# Replacing interface residues in an antibody against trigger factor

The target is the FKBP-type PPIase domain of trigger factor, a bacterial chaperone, from Thermodesulfovibrio yellowstonii. The site combines a cluster of aromatic side chains, exposed strand backbone and an acidic loop.

Target sequence: EDLVVIDYTTDIGKEAKDYIYKLGAGPFPEDFSKAIEGKKKDETFSVTIDFPEDSIADFAGKKVNFEITIKEVKRRQNI

Starting antibody Fv: VH: QVQLQQSGAELMKPGASVKISCKATGYTFTRYNIAWVKQRPGHGLEWIGEIVPYNGETNYNEKFKGKATFTADTSSNTAYMQLSSLTSEDSAVYYCARTDHMFRLMGYWGQGTTLTVSS VL: DIQMTQTTSSLSASLGDRVTISCRASQDVSNKLNWYQQKPDGTVKLLIYYASNVLSGVPSRFSGSGSGTDYSLTISNLEQEDIATYFCQQNAGLPPTFGGGTKLEIK

Modelled complex:
């Protein structure tokens, strides 16, 4: 429900800037969501995700280290 | 290996309803979303919407609300799209695609299901 | 909705050529731009995501570039198997929307 804008790089050469990530959207790698939970704007941290073989080809069966920078935290306001 | 197997071609009359299936194998069905895409000559590709099999949540393109209804059966690892009140405008090839919600990418596609609506 | 425009609907080129397919968005999509290949038999594959991330298993002759509203797919050293229609797709807003496609043929 909350939105987080992140930059990430990986040890496999894939990267993104200003990537919009929705916390709590569907059943995805919980390690990724947990690593972002509670982080603050401009915080940089690392998380290693062990992707199952059924992931998209870039990540399938790989242990990938992400370096993430939080660019913005947007909380969805109740109506 | 990830595979989405769709049901076969359909020939339908106007006013009928049809249900297209998308059987998933080679992965944990509830870990990923299923999107539906329409392809009609002259209109390109249109995203119809998606279903989250984990909790049954659906997101529809406003253009297709009232036309398309998604369901998922986690016991058979199969997603369904029902199209109601068929017209000739519904004649198209329909794809299901697995969506990786971490990256929101349609990384694996079914083979397509051709629907022909004809009097 | 964000409109995606591929002004070239059809393109012919020779084997070995370098081919560039263009895609323009009606507003800034901040590199949230994907490329798909649809073979003549209807098979669809994701090639490139986030404008320039080439999916593992896609031949290295494929590359993506661009920013803002203007994006390109480049195929270097064109091969027979590259006969297909190529679609861009924005992933910045809902609904995701596709370009009209560029059909690539080999002379």
């Amino acid at each position: 429900e909350d939105l987080v804008v992140i930059d990430y790089t990986t040890d496999i050469g894939k990267e993104a800037k200003d990537y919009i990530y929705k916390l709590g959207a569907g059943p995805f790698p919980e390690d990724f969501s947990k690593a972002i939970e509670g982080k603050k704007k401009d915080e940089t941290f690392s998380v290693t995700i062990d992707f199952p073989e059924d992931s998209i080809a870039d990540f399938a069966g790989k242990k990938v280290n992400f370096e993430i920078t939080i660019k913005e935290v947007k909380r969805r306001q109740n109506i | 290996q990830v595979q989405l197997q769709q049901s076969g071609a359909e020939l339908m009359k106007p006013g009928a309803s049809v249900k297209i299936s998308c059987k998933a194998t080679g992965y944990t069905f509830t870990r990923y979303n299923i999107a539906w895409v329409k392809q009609r000559p002259g209109h390109g590709l249109e995203w119809i919407g998606e279903i989250v099999p984990y909790n049954g949540e659906t997101n529809y393109n406003e253009k297709f609300k009232g036309k398309a209804t998604f369901t998922a059966d986690t016991s058979s690892n199969t997603a369904y799209m029902q199209l109601s009140s068929l017209t000739s405008e519904d004649s198209a090839v329909y794809y299901c695609a697995r969506t990786d919600h971490m990256f929101r990418l349609m990384g694996y596609w079914g083979q397509g299901t051709t629907l022909t609506v004809s009097s | 909705d964000i409109q995606m425009t591929q002004t070239t609907s059809s393109l012919s080129a020779s084997l070995g050529d370098r081919v560039t397919i263009s895609c323009r968005a009606s507003q800034d999509v901040s590199n949230k731009l994907n490329w798909y290949q649809q073979k003549p038999d209807g098979t669809v594959k994701l090639l490139i995501y986030y404008a320039s991330n080439v999916l593992s298993g896609v031949p290295s002759r494929f590359s993506g570039s661009g920013s803002g509203t203007d994006y390109s797919l480049t195929i270097s050293n064109l091969e027979q198997e590259d006969i297909a229609t190529y679609f861009c797709q924005q992933n910045a807003g809902l609904p995701p929307t596709f370009g009209g496609g560029t059909k690539l043929e080999i002379k």

H: and L: mark the binder's heavy and light chains, each numbered sequentially, while target residues have no prefix. All structures and binding effects here are computed, and none is measured.

## L:Tyr49Arg

The framework residue L:Tyr49 lies against Asp58 and hydrogen-bonds to it. Under this replacement, predicted binding is far worse. No reliable pose emerges, but a complementary charge appears to be no substitute for the tyrosine's fit. The starting sequence remains the working design.

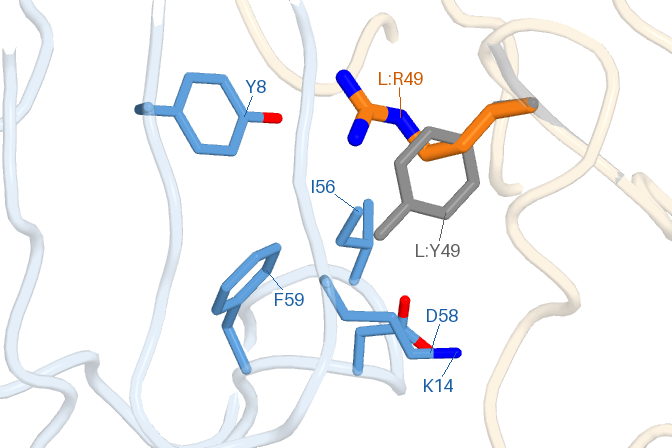
L:Tyr49Arg overlaid on the earlier pose near Lys14 and Asp58, with the old side chain gray, the new one orange and target residues blue. Only one of the repeated predictions is pictured each time, with dashes for its possible hydrogen bonds; the text follows the consensus of the predictions, so the two can differ.

## H:Tyr27Gln and L:Leu55His

H:Tyr27 rests on Asp54, and L:Leu55 on Ile56, Ala57 and Asp58. This mutant is predicted to be less able to bind. Its pose is uncertain, though either polar replacement could weaken packing along the acidic loop.

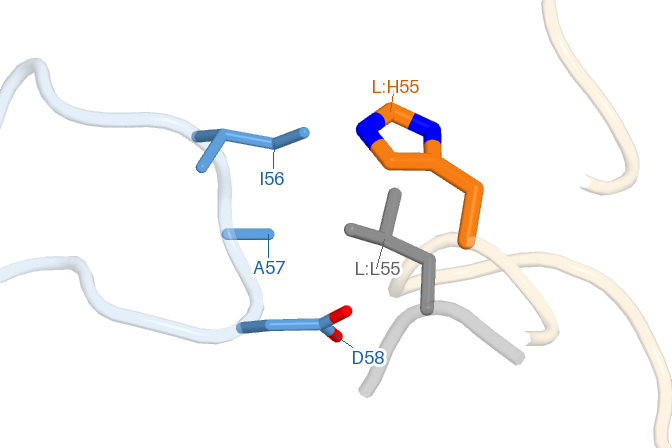
L:Leu55His beside Ile56, Ala57 and Asp58.

## L:Leu94Arg

L:Leu94, in CDR-L3, has no lasting target contact. Grafting arginine here leaves the modelled grip about unchanged, and leucine stays. The arginine finds no steady partner either, which probably explains the indifference.

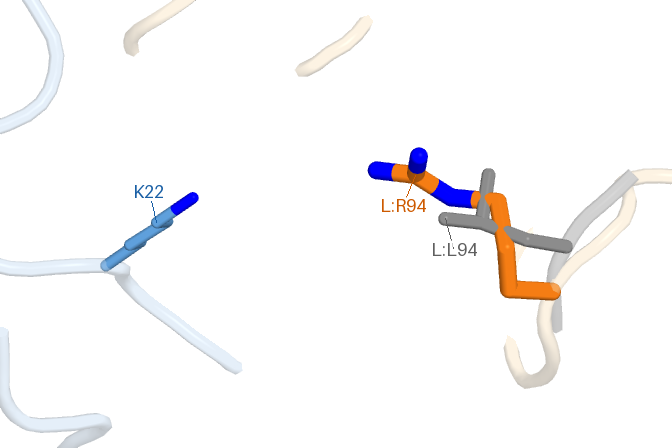
L:Leu94Arg shown with Lys22.

## H:Tyr54Phe

H:Tyr54, in CDR-H2, leans on Pro27. Computed binding for the mutant is essentially unaltered. Phenylalanine keeps that contact, suggesting the hydroxyl is dispensable, and the replacement is not adopted.

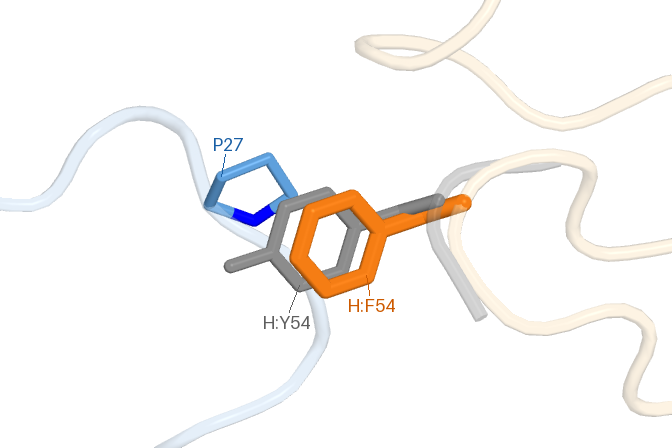
H:Tyr54Phe beside Pro27.

## H:Arg98Asn and L:Tyr49Phe

H:Arg98, in CDR-H3, hydrogen-bonds to the Asp54 backbone, and L:Tyr49 to Asp58. Following these replacements, the target is expected to be bound far worse. The mutant cannot be placed reliably. Asparagine lacks arginine's reach and phenylalanine lacks the hydroxyl, so either could release the acidic loop.

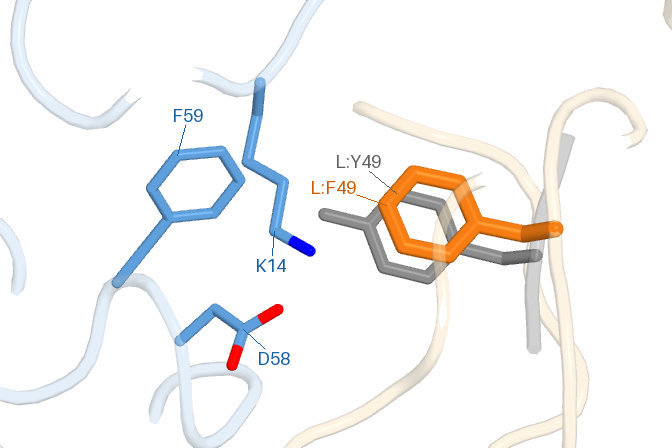
L:Tyr49Phe with Lys14, Asp58 and Phe59.

## L:Lys32Gln

L:Lys32, in CDR-L1, hydrogen-bonds to the Asp18 backbone and touches Ile20. Given glutamine, the binder is predicted to bind better, and this becomes the working design. The backbone bond survives, and H:Phe103 gains contact with Phe66. A neutral donor may suit a strand that carries Lys17 and Lys22.

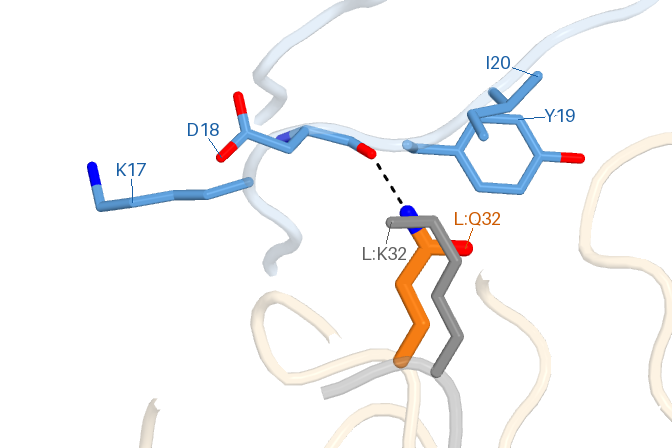
L:Lys32Gln along Lys17, Asp18, Tyr19 and Ile20.

## H:His101Gly

H:His101, in CDR-H3, covers Gly26, Pro27 and Phe28, and its backbone bonds to Tyr19. Under this replacement, predicted binding is largely unaffected, and histidine stays. Glycine only grazes Tyr21, but H:Arg31 gains packing and a salt bridge to Asp54, which may compensate.

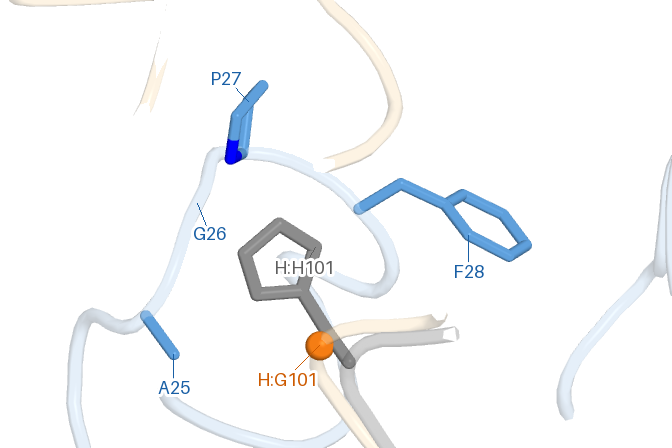
H:His101Gly beside Gly26, Pro27 and Phe28.

## H:Phe103Val and L:Ser56Tyr

H:Phe103 nestles among Tyr8, Phe51, Phe59 and Phe66. L:Ser56, in CDR-L2, bonds to Asp58 through both backbone and side chain. The model leaves this mutant less able to bind. Valine falls short of the aromatic cluster and tyrosine loses the side-chain bond, so both losses are plausible causes.

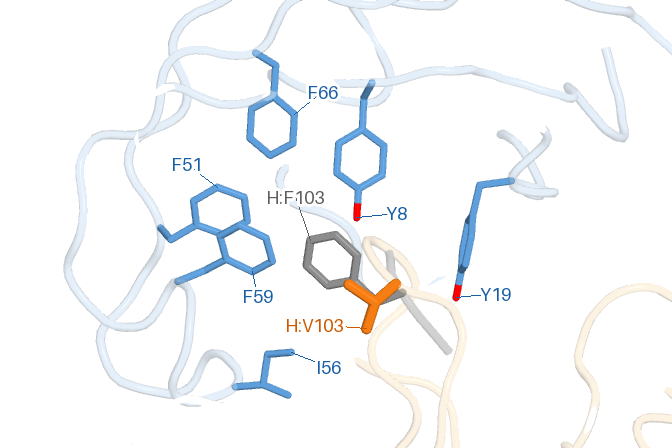
H:Phe103Val with Tyr8, Phe51, Phe59 and Phe66.

## L:Gln32Phe and L:Tyr49Ile

L:Gln32 bonds to the Asp18 backbone, and L:Tyr49 to Asp58. Grafting this pair onto the working design greatly loosens its predicted grip. There is no trustworthy pose to inspect, but neither new side chain can hydrogen-bond, which may be the cost.

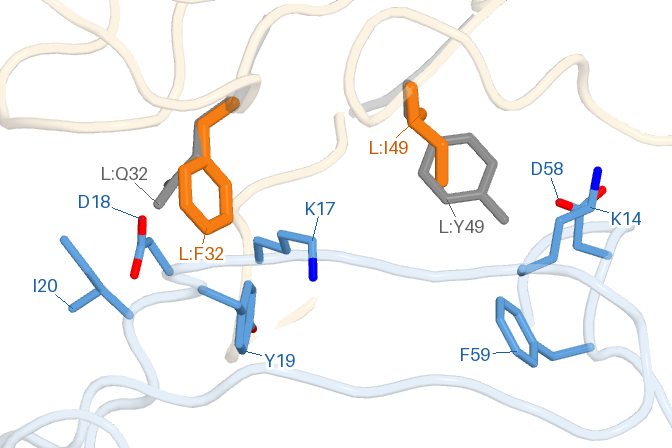
L:Gln32Phe and L:Tyr49Ile overlaid on the earlier pose near Asp18 and Asp58.

## L:Ser30Arg and L:Ala92Pro

L:Ser30, in CDR-L1, only brushes Lys17 and Asp18, and L:Ala92, in CDR-L3, hardly reaches Ile20. Computed binding is far tighter, and both replacements join the working design.

The pose shifts. L:Arg30 bonds to the Asp18 backbone and lies against Ile20, the L:Pro92 backbone bonds to Lys22, and H:Met102 reaches Glu30 and Ile49. Arginine's length or proline's stiffening of the loop could be responsible, and this mutant cannot separate them.

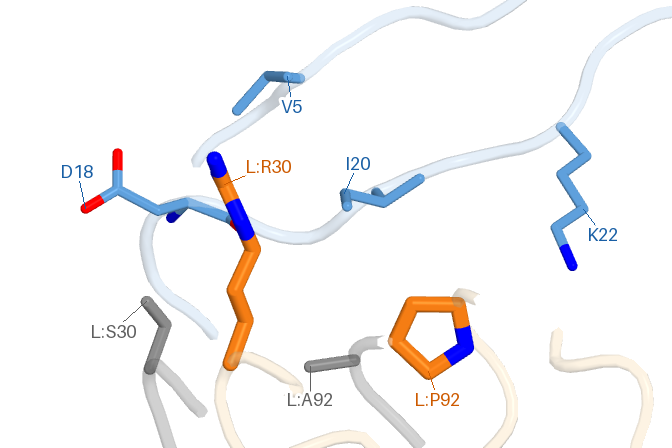
L:Ser30Arg and L:Ala92Pro with Asp18, Ile20 and Lys22.

## H:Arg104Ile and L:Gln32Lys

H:Arg104 rests against Lys22, while L:Gln32 now touches Tyr19 and Ile20 and bonds to the latter's backbone. Following these replacements, the target is expected to be bound far worse. The pose moves again, with lysine returning to Asp18 and the isoleucine backbone bonding to Tyr19. This fits the earlier preference for glutamine, although losing the arginine may also matter.

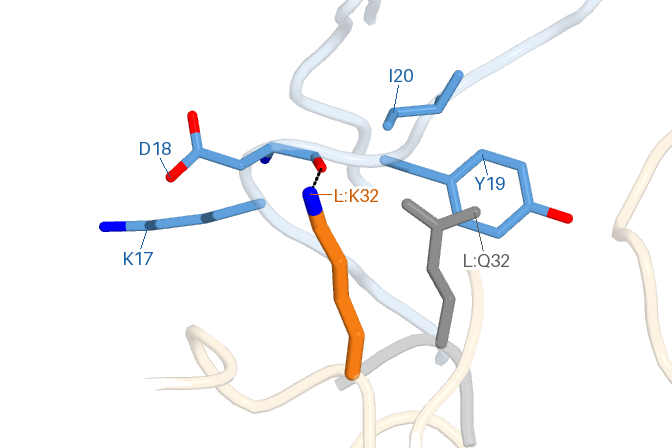
L:Gln32Lys beside Asp18, Tyr19 and Ile20.

## L:Leu55Val and L:Ser56Phe

L:Leu55 contacts Ile56, and L:Ser56 holds Asp58. Given this pair, the binder is predicted to bind worse. The shorter valine merely skims the loop, and phenylalanine, like tyrosine before it, gives up the side-chain bond to Asp58. Either could account for the decline.

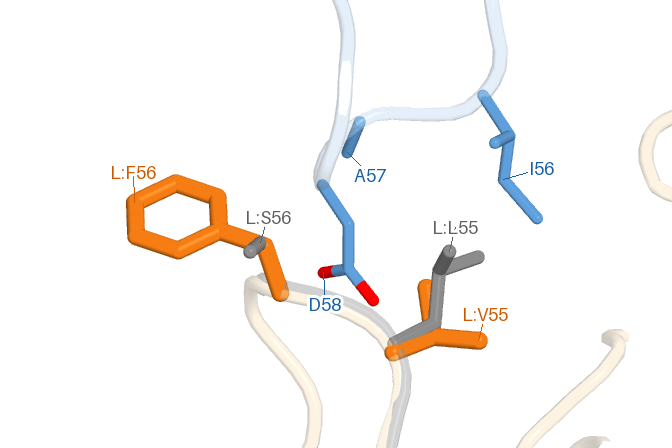
L:Leu55Val and L:Ser56Phe along Ile56, Ala57 and Asp58.

## H:Met102Pro and L:Leu94Arg

H:Met102 spreads across Glu30, Asp31, Phe32, Ile49, Phe51 and Phe66, and L:Leu94 now touches Lys22. Under these replacements, predicted binding is better, and both are carried forward.

Proline keeps only Phe32 and Phe51, and the arginine sits near the like-charged Arg76, so the local contacts do not explain the gain. Proline may preorganize CDR-H3, and new contacts elsewhere may help: H:Arg31 forms a salt bridge with Asp54, and H:Tyr32 bonds to the Ser55 backbone. L:Leu94Arg alone is neutral in the earlier pose, but that cannot settle the credit here.

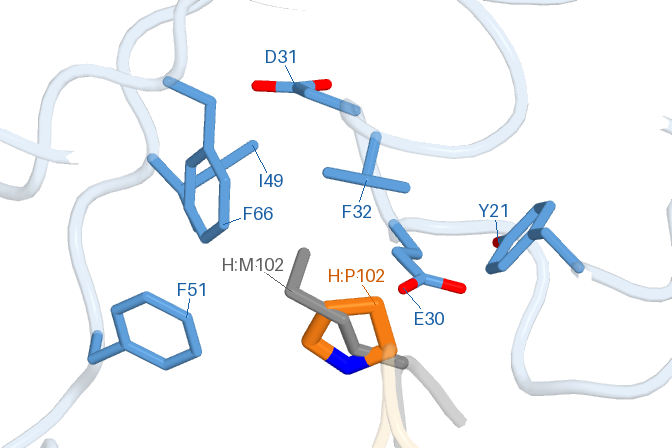
H:Met102Pro with Phe32, Ile49, Phe51 and Phe66.

## H:Tyr54Lys and L:Arg30Ser

H:Tyr54 now just grazes Phe28 and Pro29, while L:Arg30 engages Asp18 and Ile20. The mutant is predicted to be about as able to bind, and is not adopted. Lysine meets Pro27 and pairs with Glu30, and serine keeps the Asp18 backbone bond. The arginine may be dispensable, or the new salt bridge may offset its loss.

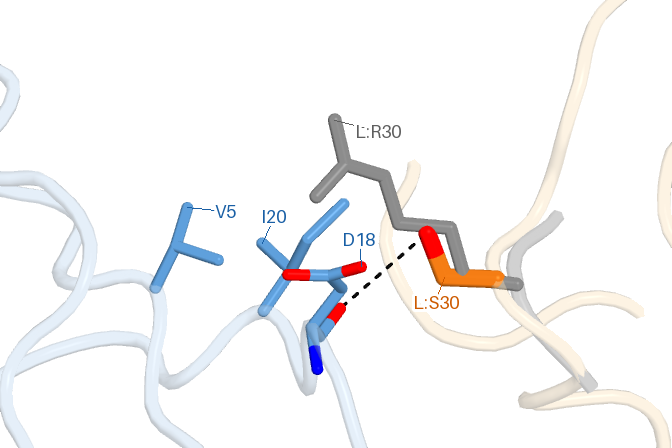
L:Arg30Ser with Val5, Asp18 and Ile20.

## H:Arg98Leu and L:Pro92Arg

H:Arg98 bonds to the Asp54 backbone, and L:Pro92 contacts Ile20 and Lys22. Grafting in both replacements sharply loosens the modelled grip, and no dependable pose results. Leucine cannot supply the side-chain hydrogen bond, and arginine would add flexibility and positive charge near Lys22, so either may be at fault.

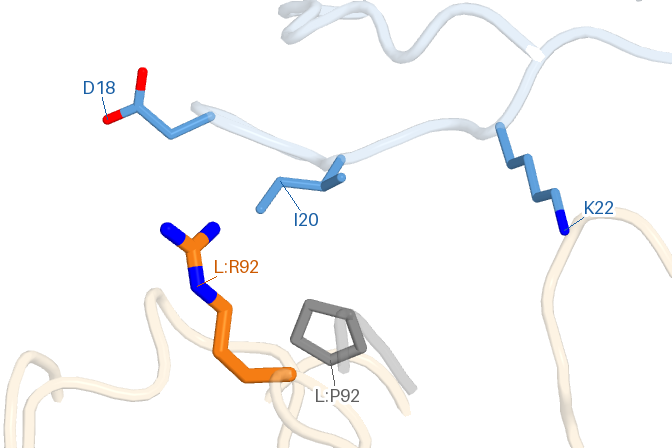
L:Pro92Arg with Asp18, Ile20 and Lys22.

## H:Tyr32Pro and H:Phe103Met

H:Tyr32, in CDR-H1, bonds to Asp54 and the Ser55 backbone, and H:Phe103 sits among Tyr8, Tyr19, Phe59 and Phe66. Computed binding is far weaker. Proline loses steady contact with the target, while methionine packs against only Tyr8 and Phe59, although its backbone bonds to Tyr19. Both the loop and the aromatic cluster are probably held less well.

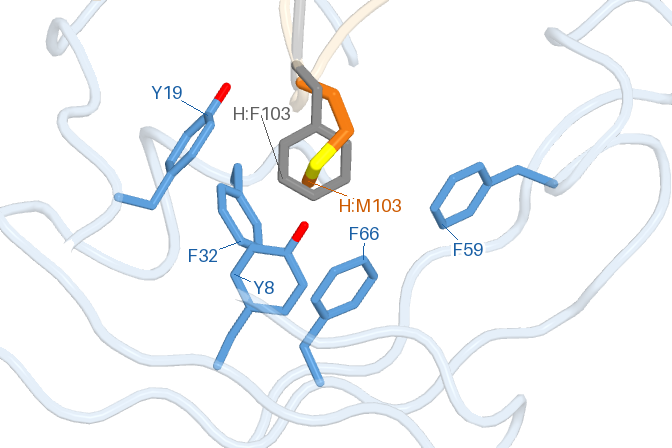
H:Phe103Met with Tyr8, Tyr19, Phe59 and Phe66.

## The resulting design and what the target favors

The best design carries H:Met102Pro, L:Ser30Arg, L:Lys32Gln, L:Ala92Pro and L:Leu94Arg. It is predicted to bind far better than the start, with a confidently modelled interface.

Final sequence: VH: QVQLQQSGAELMKPGASVKISCKATGYTFTRYNIAWVKQRPGHGLEWIGEIVPYNGETNYNEKFKGKATFTADTSSNTAYMQLSSLTSEDSAVYYCARTDHPFRLMGYWGQGTTLTVSS VL: DIQMTQTTSSLSASLGDRVTISCRASQDVRNQLNWYQQKPDGTVKLLIYYASNVLSGVPSRFSGSGSGTDYSLTISNLEQEDIATYFCQQNPGRPPTFGGGTKLEIK

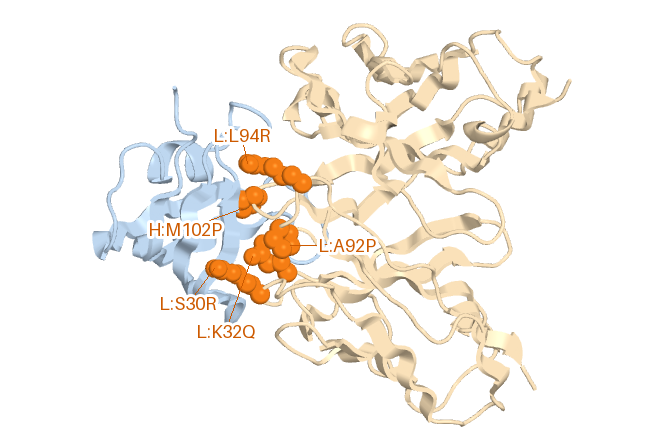
The final complex, with the target pale blue, the binder pale orange and side chains that differ from the start as orange spheres.

Along the acidic loop from Asp54 to Asp58, the predictions favor well-placed hydrogen-bond donors, namely H:Tyr32, H:Arg98, L:Tyr49 and the small L:Ser56, with L:Leu55 providing nonpolar packing. At the aromatic cluster, they favor a full ring at H:Phe103 next to a compact H:Pro102. Along the strand from Asp18 to Lys22, they favor neutral, polar L:Gln32, together with L:Pro92 and a hydrogen-bonding residue at L:30. There is more freedom at H:54 and H:101.

The predictions argue against exchanging L:Tyr49 for a positive charge, restoring lysine at L:32, putting bulky rings at L:56, or removing the loop's hydrogen-bond partners or the H:Phe103 ring. Only the first two cautions rest on single replacements, and the others are inferred from paired ones.